# Recognizing a helix and a strand on a bacterial pleckstrin homology domain

A glycine lay in the helix at the heart of this site, leaving a gap where other residues would present a side chain. Beside the helix ran a β-strand with backbone groups free to pair. The target was a pleckstrin homology domain-containing protein from Actinomycetes, possibly a single domain of it, and the binder was a nanobody. All structures and outcomes here came from prediction, and none from experiment.

Target sequence: MAEMKVSGAELTVEFSRREQTWLHRSSLTVPLASVRQVTRVDRPLSVARGSRNGLVVSGFAKIGFWGVMVGPRQLVAAYRGKPGLHILLDRTPDGEKVDELVLSLDDADQLAELVGQRLGKS

Starting nanobody: QVQLQESGGGLVQAGGSLRLSCAASGSVSSDDPMGWYRQAPGKQREFVAISGNGRIVIAGSVKGRFTISRDNAKNTVYLQMNSLEPEDTAVYYCNVRKDGRSYWGQGTQVTVSA

Residues are numbered sequentially along each chain, without an antibody numbering scheme. In the starting design, which served as the first lead, the nanobody's Ile56, Ile58 and Gly60 formed backbone hydrogen bonds with the target strand at Arg36, Val38 and Arg40. Framework residues Tyr37 and Phe47 met the target helix at Glu113, near its glycine, Gly116.

## CDR2 against the helix

The first design carried Ile50Asp + Arg55Thr in the nanobody's CDR2. Ile50 had rested on the target's Gly116, while Arg55 had hydrogen-bonded to the target backbone at Ala33, Val35 and Leu119. Predicted affinity fell sharply, and no reliable binding mode emerged. Aspartate probably sat poorly near the target's acidic Glu113, and threonine lacked arginine's reach, but the two effects could not be separated.

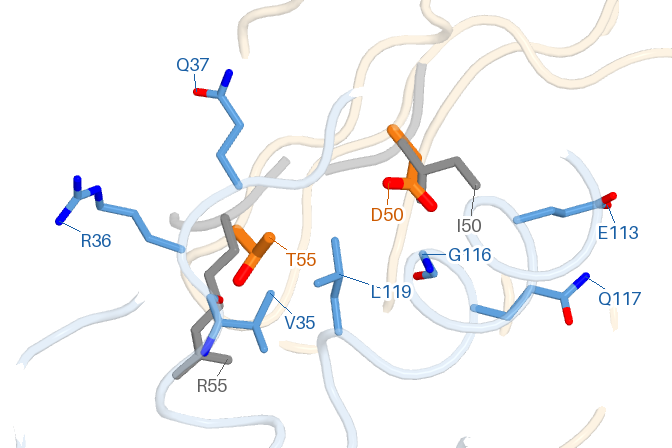
Ile50Asp + Arg55Thr overlaid on the earlier pose near the target's Val35, Gly116 and Leu119, with old side chains gray, new ones orange and target residues blue. Dashes in these pictures mark polar contacts in a single prediction; some don't hold up in repeat predictions, and the text doesn't count them.

Ile50Trp + Val57Met altered the same cover for Gly116, along with a valine nestled among the target's Val38, Ala112, Val115, Gly116 and Leu119. The modelled interface deteriorated badly, leaving the nanobody's position uncertain. Both replacements were larger, and either might have crowded the helix.

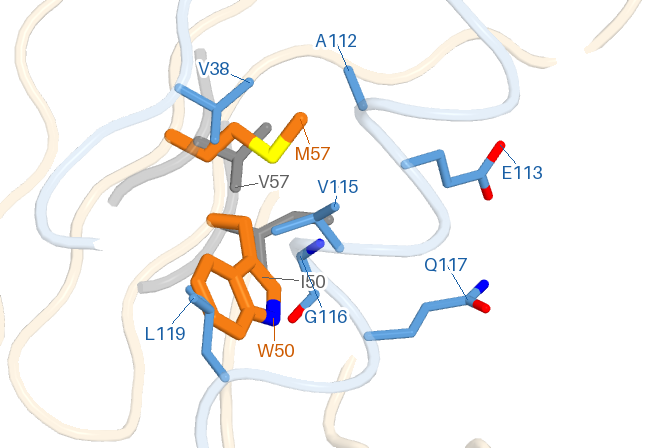
Ile50Trp + Val57Met overlaid on the earlier pose beside the target's Val38, Ala112 and Gly116.

## The helix end and the hydrophobic groove

Pro33Val replaced a CDR1 proline that lay against the target's Leu119 and Gly120, at the end of the helix. Predicted affinity decreased steeply, with no dependable pose. Valine was also nonpolar, so in this design the proline's rigidity may have mattered.

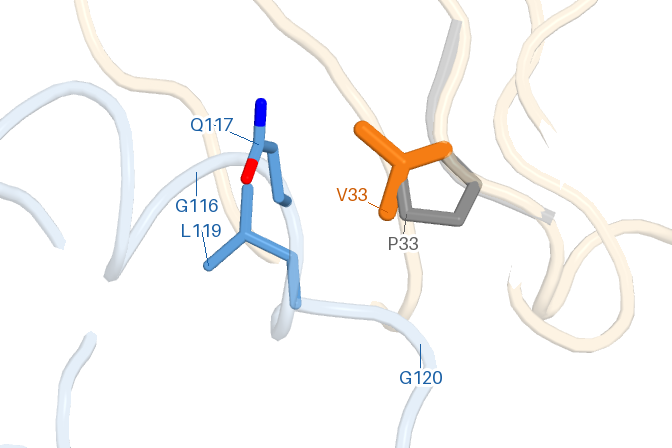
Pro33Val overlaid on the earlier pose near the target's Leu119 and Gly120.

Pro33Ser + Gly54Glu changed that proline together with a CDR2 glycine that had no lasting contact with the target. Predicted affinity fell far below that of the current lead, and the complex could not be placed with confidence. Serine offered Leu119 little nonpolar surface, while losing the glycine might have strained the CDR2 turn.

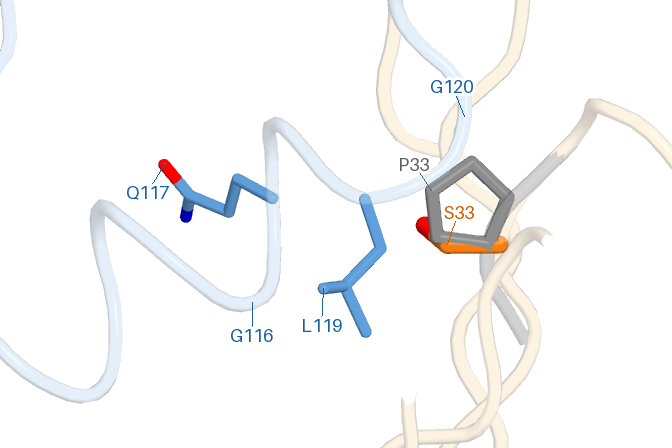
Pro33Ser overlaid on the earlier pose near the target's Gln117, Leu119 and Gly120.

Val57Leu added one carbon to the nanobody side chain in the groove between the target's strand and helix. The modelled interface deteriorated severely, and no convincing pose remained. The groove apparently required a particular shape as well as hydrophobicity, and valine's β-branching may also have suited the paired strand.

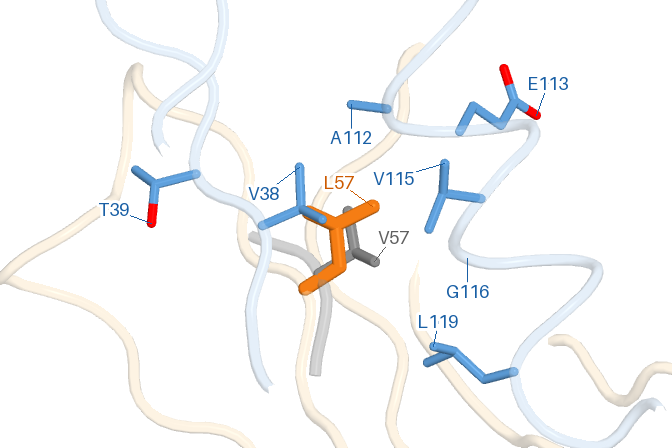
Val57Leu overlaid on the earlier pose among the target's Val38, Ala112, Val115 and Leu119.

## The strand and the rim

Ser51Thr added a methyl group to a CDR2 residue that only grazed the target's Leu119. Predicted affinity rose, and this design became the current lead. Threonine still only grazed Leu119, but the neighboring Ile50 now reached the target's Glu113. The benefit was probably indirect, perhaps from a steadier CDR2 strand.

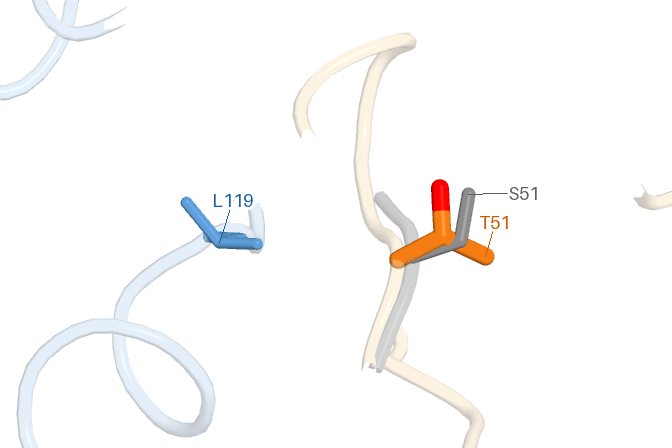
Ser51Thr beside the target's Leu119.

Ile58Leu + Gly100Asp came next. The nanobody's Ile58 had paired through its backbone with the target's Val38 and Arg40 and leaned on Thr39, whereas Gly100 in CDR3 had made no steady contact. The modelled interface improved, and both changes were carried forward. Leu58 kept the backbone bonds but left Thr39, and Asp100 formed a salt bridge with the target's Lys121. The nanobody's Phe47 gained contact with Glu113, while its Asp31 lost contact with Lys121. The charge pair was a plausible contributor, although neither change was tested alone.

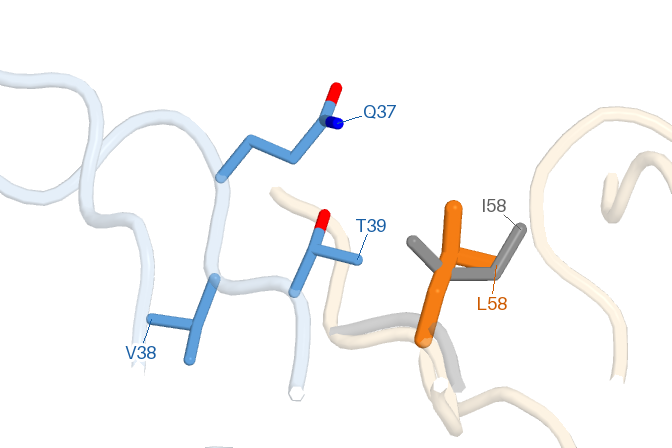
Ile58Leu along the target's Gln37, Val38 and Thr39.

Asp100Glu lengthened the acidic side chain paired with the target's Lys121. Predicted affinity was essentially unchanged, and the current lead kept aspartate. Glutamate formed the same bridge, suggesting that the flexible lysine could accommodate either length.

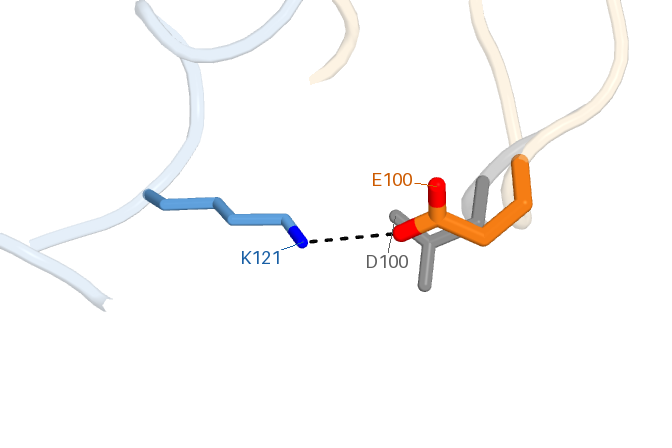
Asp100Glu beside the target's Lys121.

## The CDR2 turn and its flanks

Ile50Val + Asn53Arg shortened the residue over the target's Gly116 and replaced an asparagine hydrogen-bonded to the target backbone at Leu119 and Gly120. Predicted affinity decreased greatly. Val50 still touched Gly116, and Arg53 bonded to Gly120 and Ser122, but the bond to Leu119 disappeared, as did Phe47's contact with the target's Ala112. Either a looser fit or a poorer cap on the helix could have been responsible.

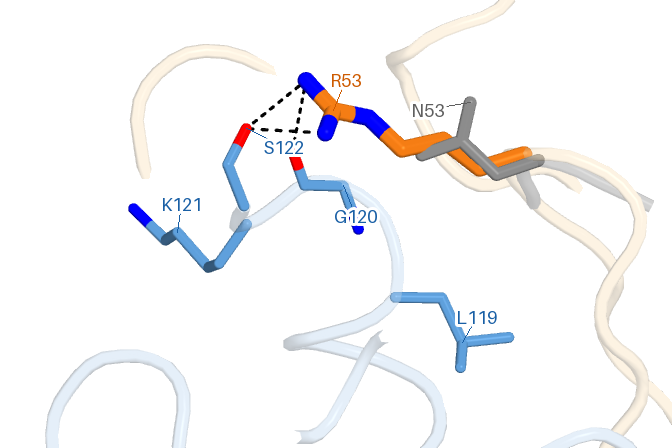
Asn53Arg near the target's Leu119, Gly120, Lys121 and Ser122.

Gly52Trp + Ala59Gln enlarged two small nanobody residues that had brushed the target's Leu119 and Arg40, respectively. The modelled interface deteriorated drastically and had no well-defined arrangement. Slight contact need not have meant spare room, particularly for tryptophan, though glutamine may have contributed too.

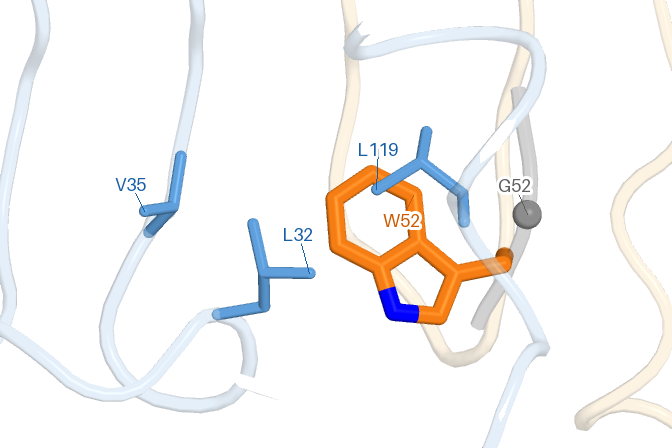
Gly52Trp near the target's Leu32, Val35 and Leu119.

Val57Lys put a charged side chain in place of the valine lying between the target's Val38 and helix. Predicted affinity fell steeply, without a credible pose. Like leucine and methionine, lysine was longer than valine, and burying its charge would probably have added a further cost.

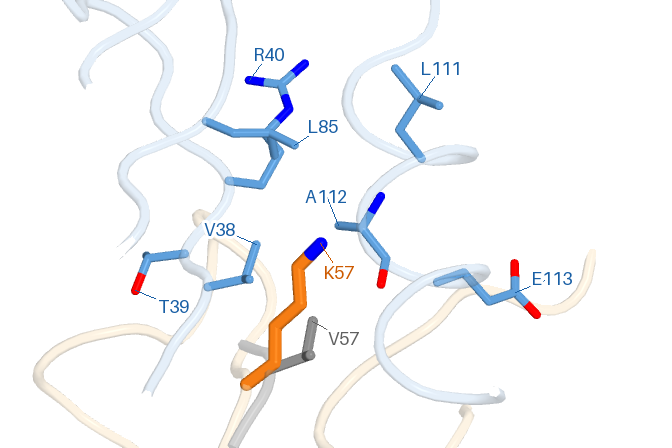
Val57Lys overlaid on the earlier pose near the target's Val38, Leu111 and Ala112.

Arg55Thr + Arg97Gly removed two nanobody arginines. In the current lead, Arg55 bonded to the backbone of the target's Ala33, lay against Arg36 and Leu119, and formed a salt bridge with Asp90. Arg97, in CDR3, rested on the target's Gln117. Predicted affinity decreased sharply, and the docking became uncertain. The short replacements presumably could not maintain these contacts, but their separate costs were unknown.

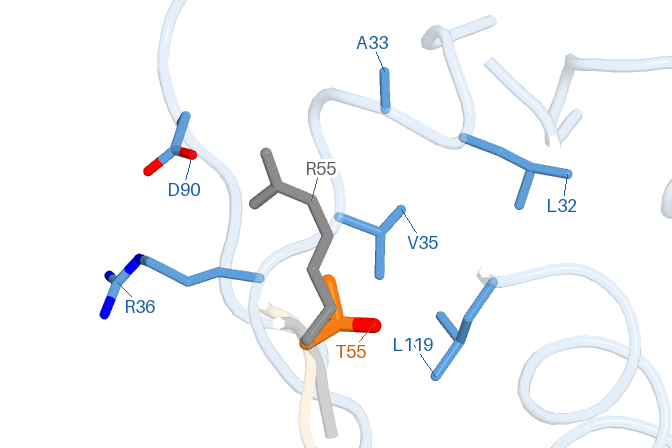
Arg55Thr overlaid on the earlier pose near the target's Ala33, Arg36, Asp90 and Leu119.

Pro33Asn + Arg55Lys replaced the proline on the target's Leu119 and Gly120 and the arginine bridging to Asp90. The modelled interface deteriorated greatly. Asn33 hydrogen-bonded to the target backbone at Gly116, Gln117 and Gly120, and Lys55 kept the bond to Ala33 but lost the salt bridge. The new polar contacts apparently did not repay the lost nonpolar packing, the lost bridge, or both.

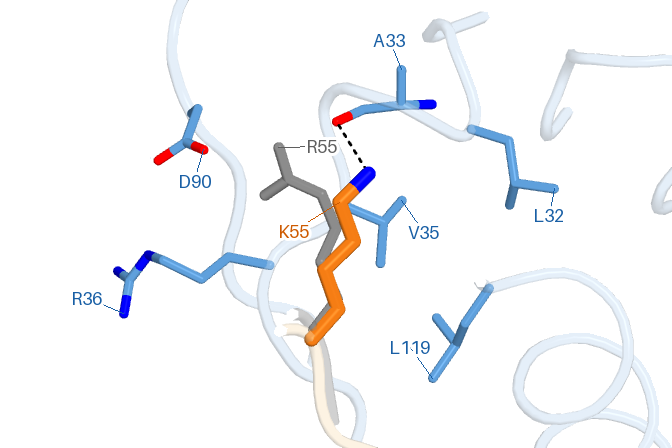
Arg55Lys near the target's Ala33, Arg36, Asp90 and Leu119.

## CDR1 and CDR3 around Gln117

Pro33Val + Arg97Phe changed the proline on the target's Leu119 and Gly120 along with the arginine on Gln117. Predicted affinity increased, making this the current lead. Val33 touched Leu119 and Phe97 lay against Gln117, although Val57 lost contact with Leu119. The flat ring may have suited the glutamine side chain. Because Pro33Val alone had fared badly in the starting design, its effect seemed to depend on context, supplied by Phe97 or by the changes adopted in between.

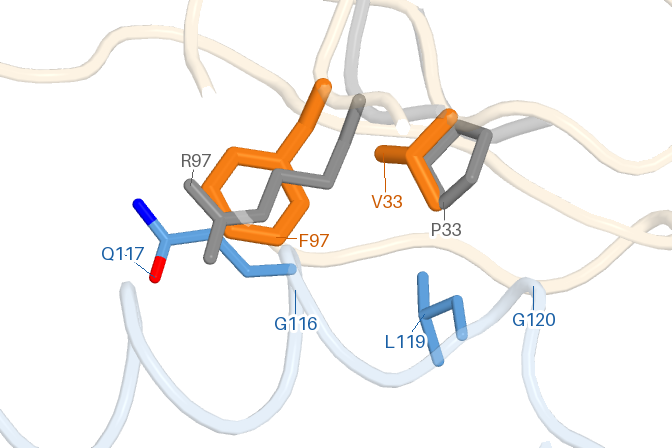
Pro33Val + Arg97Phe beside the target's Gly116, Gln117, Leu119 and Gly120.

Phe97Tyr added a hydroxyl to the ring resting on the target's Gln117. Predicted affinity held about level, so phenylalanine stayed. Tyrosine made the same contact, implying that the hydroxyl offered little beyond the ring.

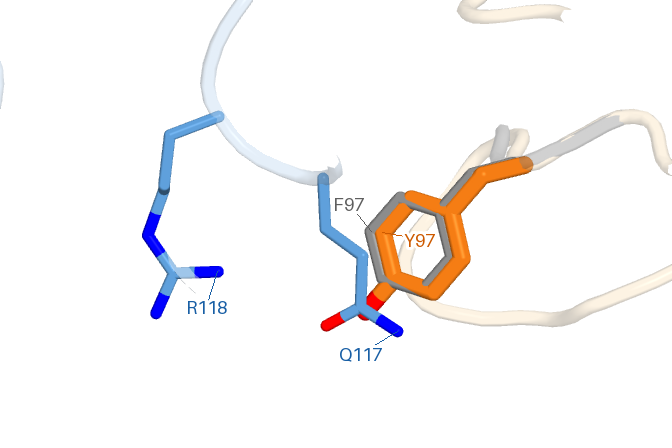
Phe97Tyr near the target's Gln117 and Arg118.

Val33Ile extended the CDR1 side chain touching the target's Leu119. Predicted affinity fell, and valine was retained. Isoleucine reached Gln117 as well as Leu119, so the contacts did not explain the decline, though crowding was possible.

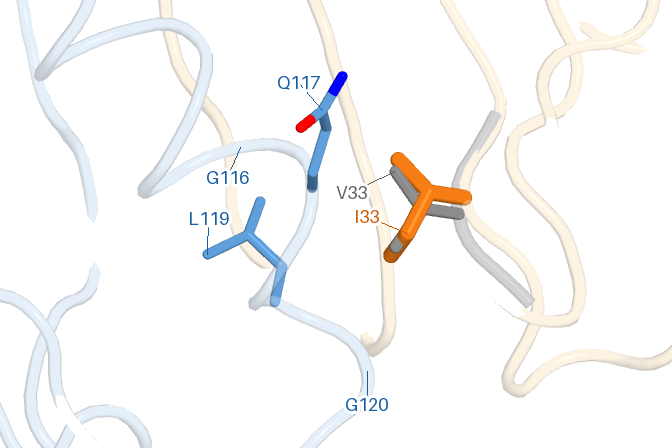
Val33Ile near the target's Gln117, Leu119 and Gly120.

Asp31Gly + Asp100Tyr removed two nanobody acids that, in the current lead, only skimmed the target's Gly120 and Lys121, respectively. The modelled interface deteriorated sharply. The nanobody adopted a different pose, with the Gly31 backbone bonded to the target's Gln117, and Tyr100 lying against Lys5, Leu111 and Leu114 and bonded to the Val6 backbone. The tyrosine may have favored a competing patch, or the acids may have helped orient the loops.

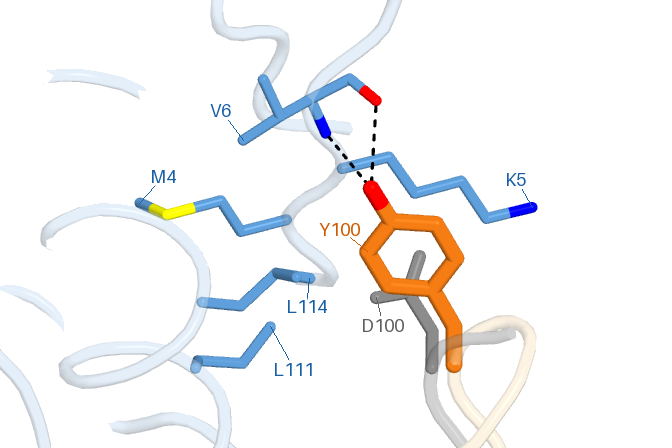
Asp100Tyr near the target's Lys5, Val6, Leu111 and Leu114, with the earlier binder overlaid on the new pose.

## The whole interface

The best design carried Pro33Val + Ser51Thr + Ile58Leu + Arg97Phe + Gly100Asp. Its predicted affinity was far above that of the starting nanobody, and its interface was modelled with confidence.

Final nanobody: QVQLQESGGGLVQAGGSLRLSCAASGSVSSDDVMGWYRQAPGKQREFVAITGNGRIVLAGSVKGRFTISRDNAKNTVYLQMNSLEPEDTAVYYCNVFKDDRSYWGQGTQVTVSA

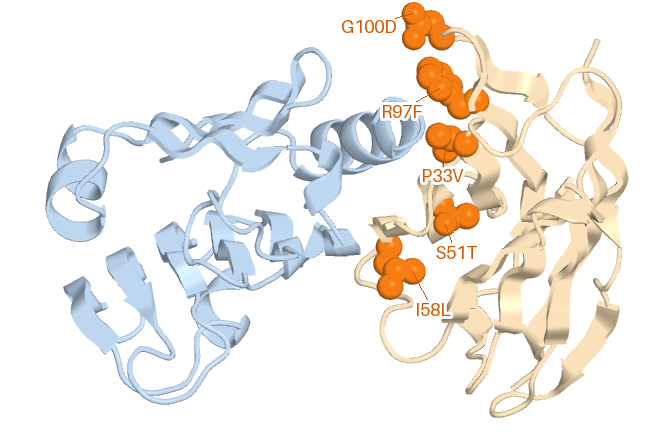
The final complex, with the target pale blue, the nanobody pale orange and the side chains that differ from the start as orange spheres.

The predictions favored a binder that paired its backbone at positions 56, 58 and 60 with the target's strand and set a compact valine at 57 into the groove beside Gly116. Ile50, Tyr37 and Phe47 covered the target helix, Asn53 bonded to its end, and Arg55 reached both the target backbone and Asp90. Threonine was preferred to serine at 51.

At the rim, the models favored Val33 against the target's Leu119 in a design that also had phenylalanine or tyrosine at 97 against Gln117. Either acid suited position 100 near Lys121, although its salt bridge did not persist in the final design.

The predictions argued against longer or charged side chains at 57 and against isoleucine at 33. They also disfavored, on the less certain evidence of paired changes, polar residues at 33, replacement of Ile50, Asn53 or Arg55, larger residues at 52, 54 or 59, and the loss of both acids at 31 and 100.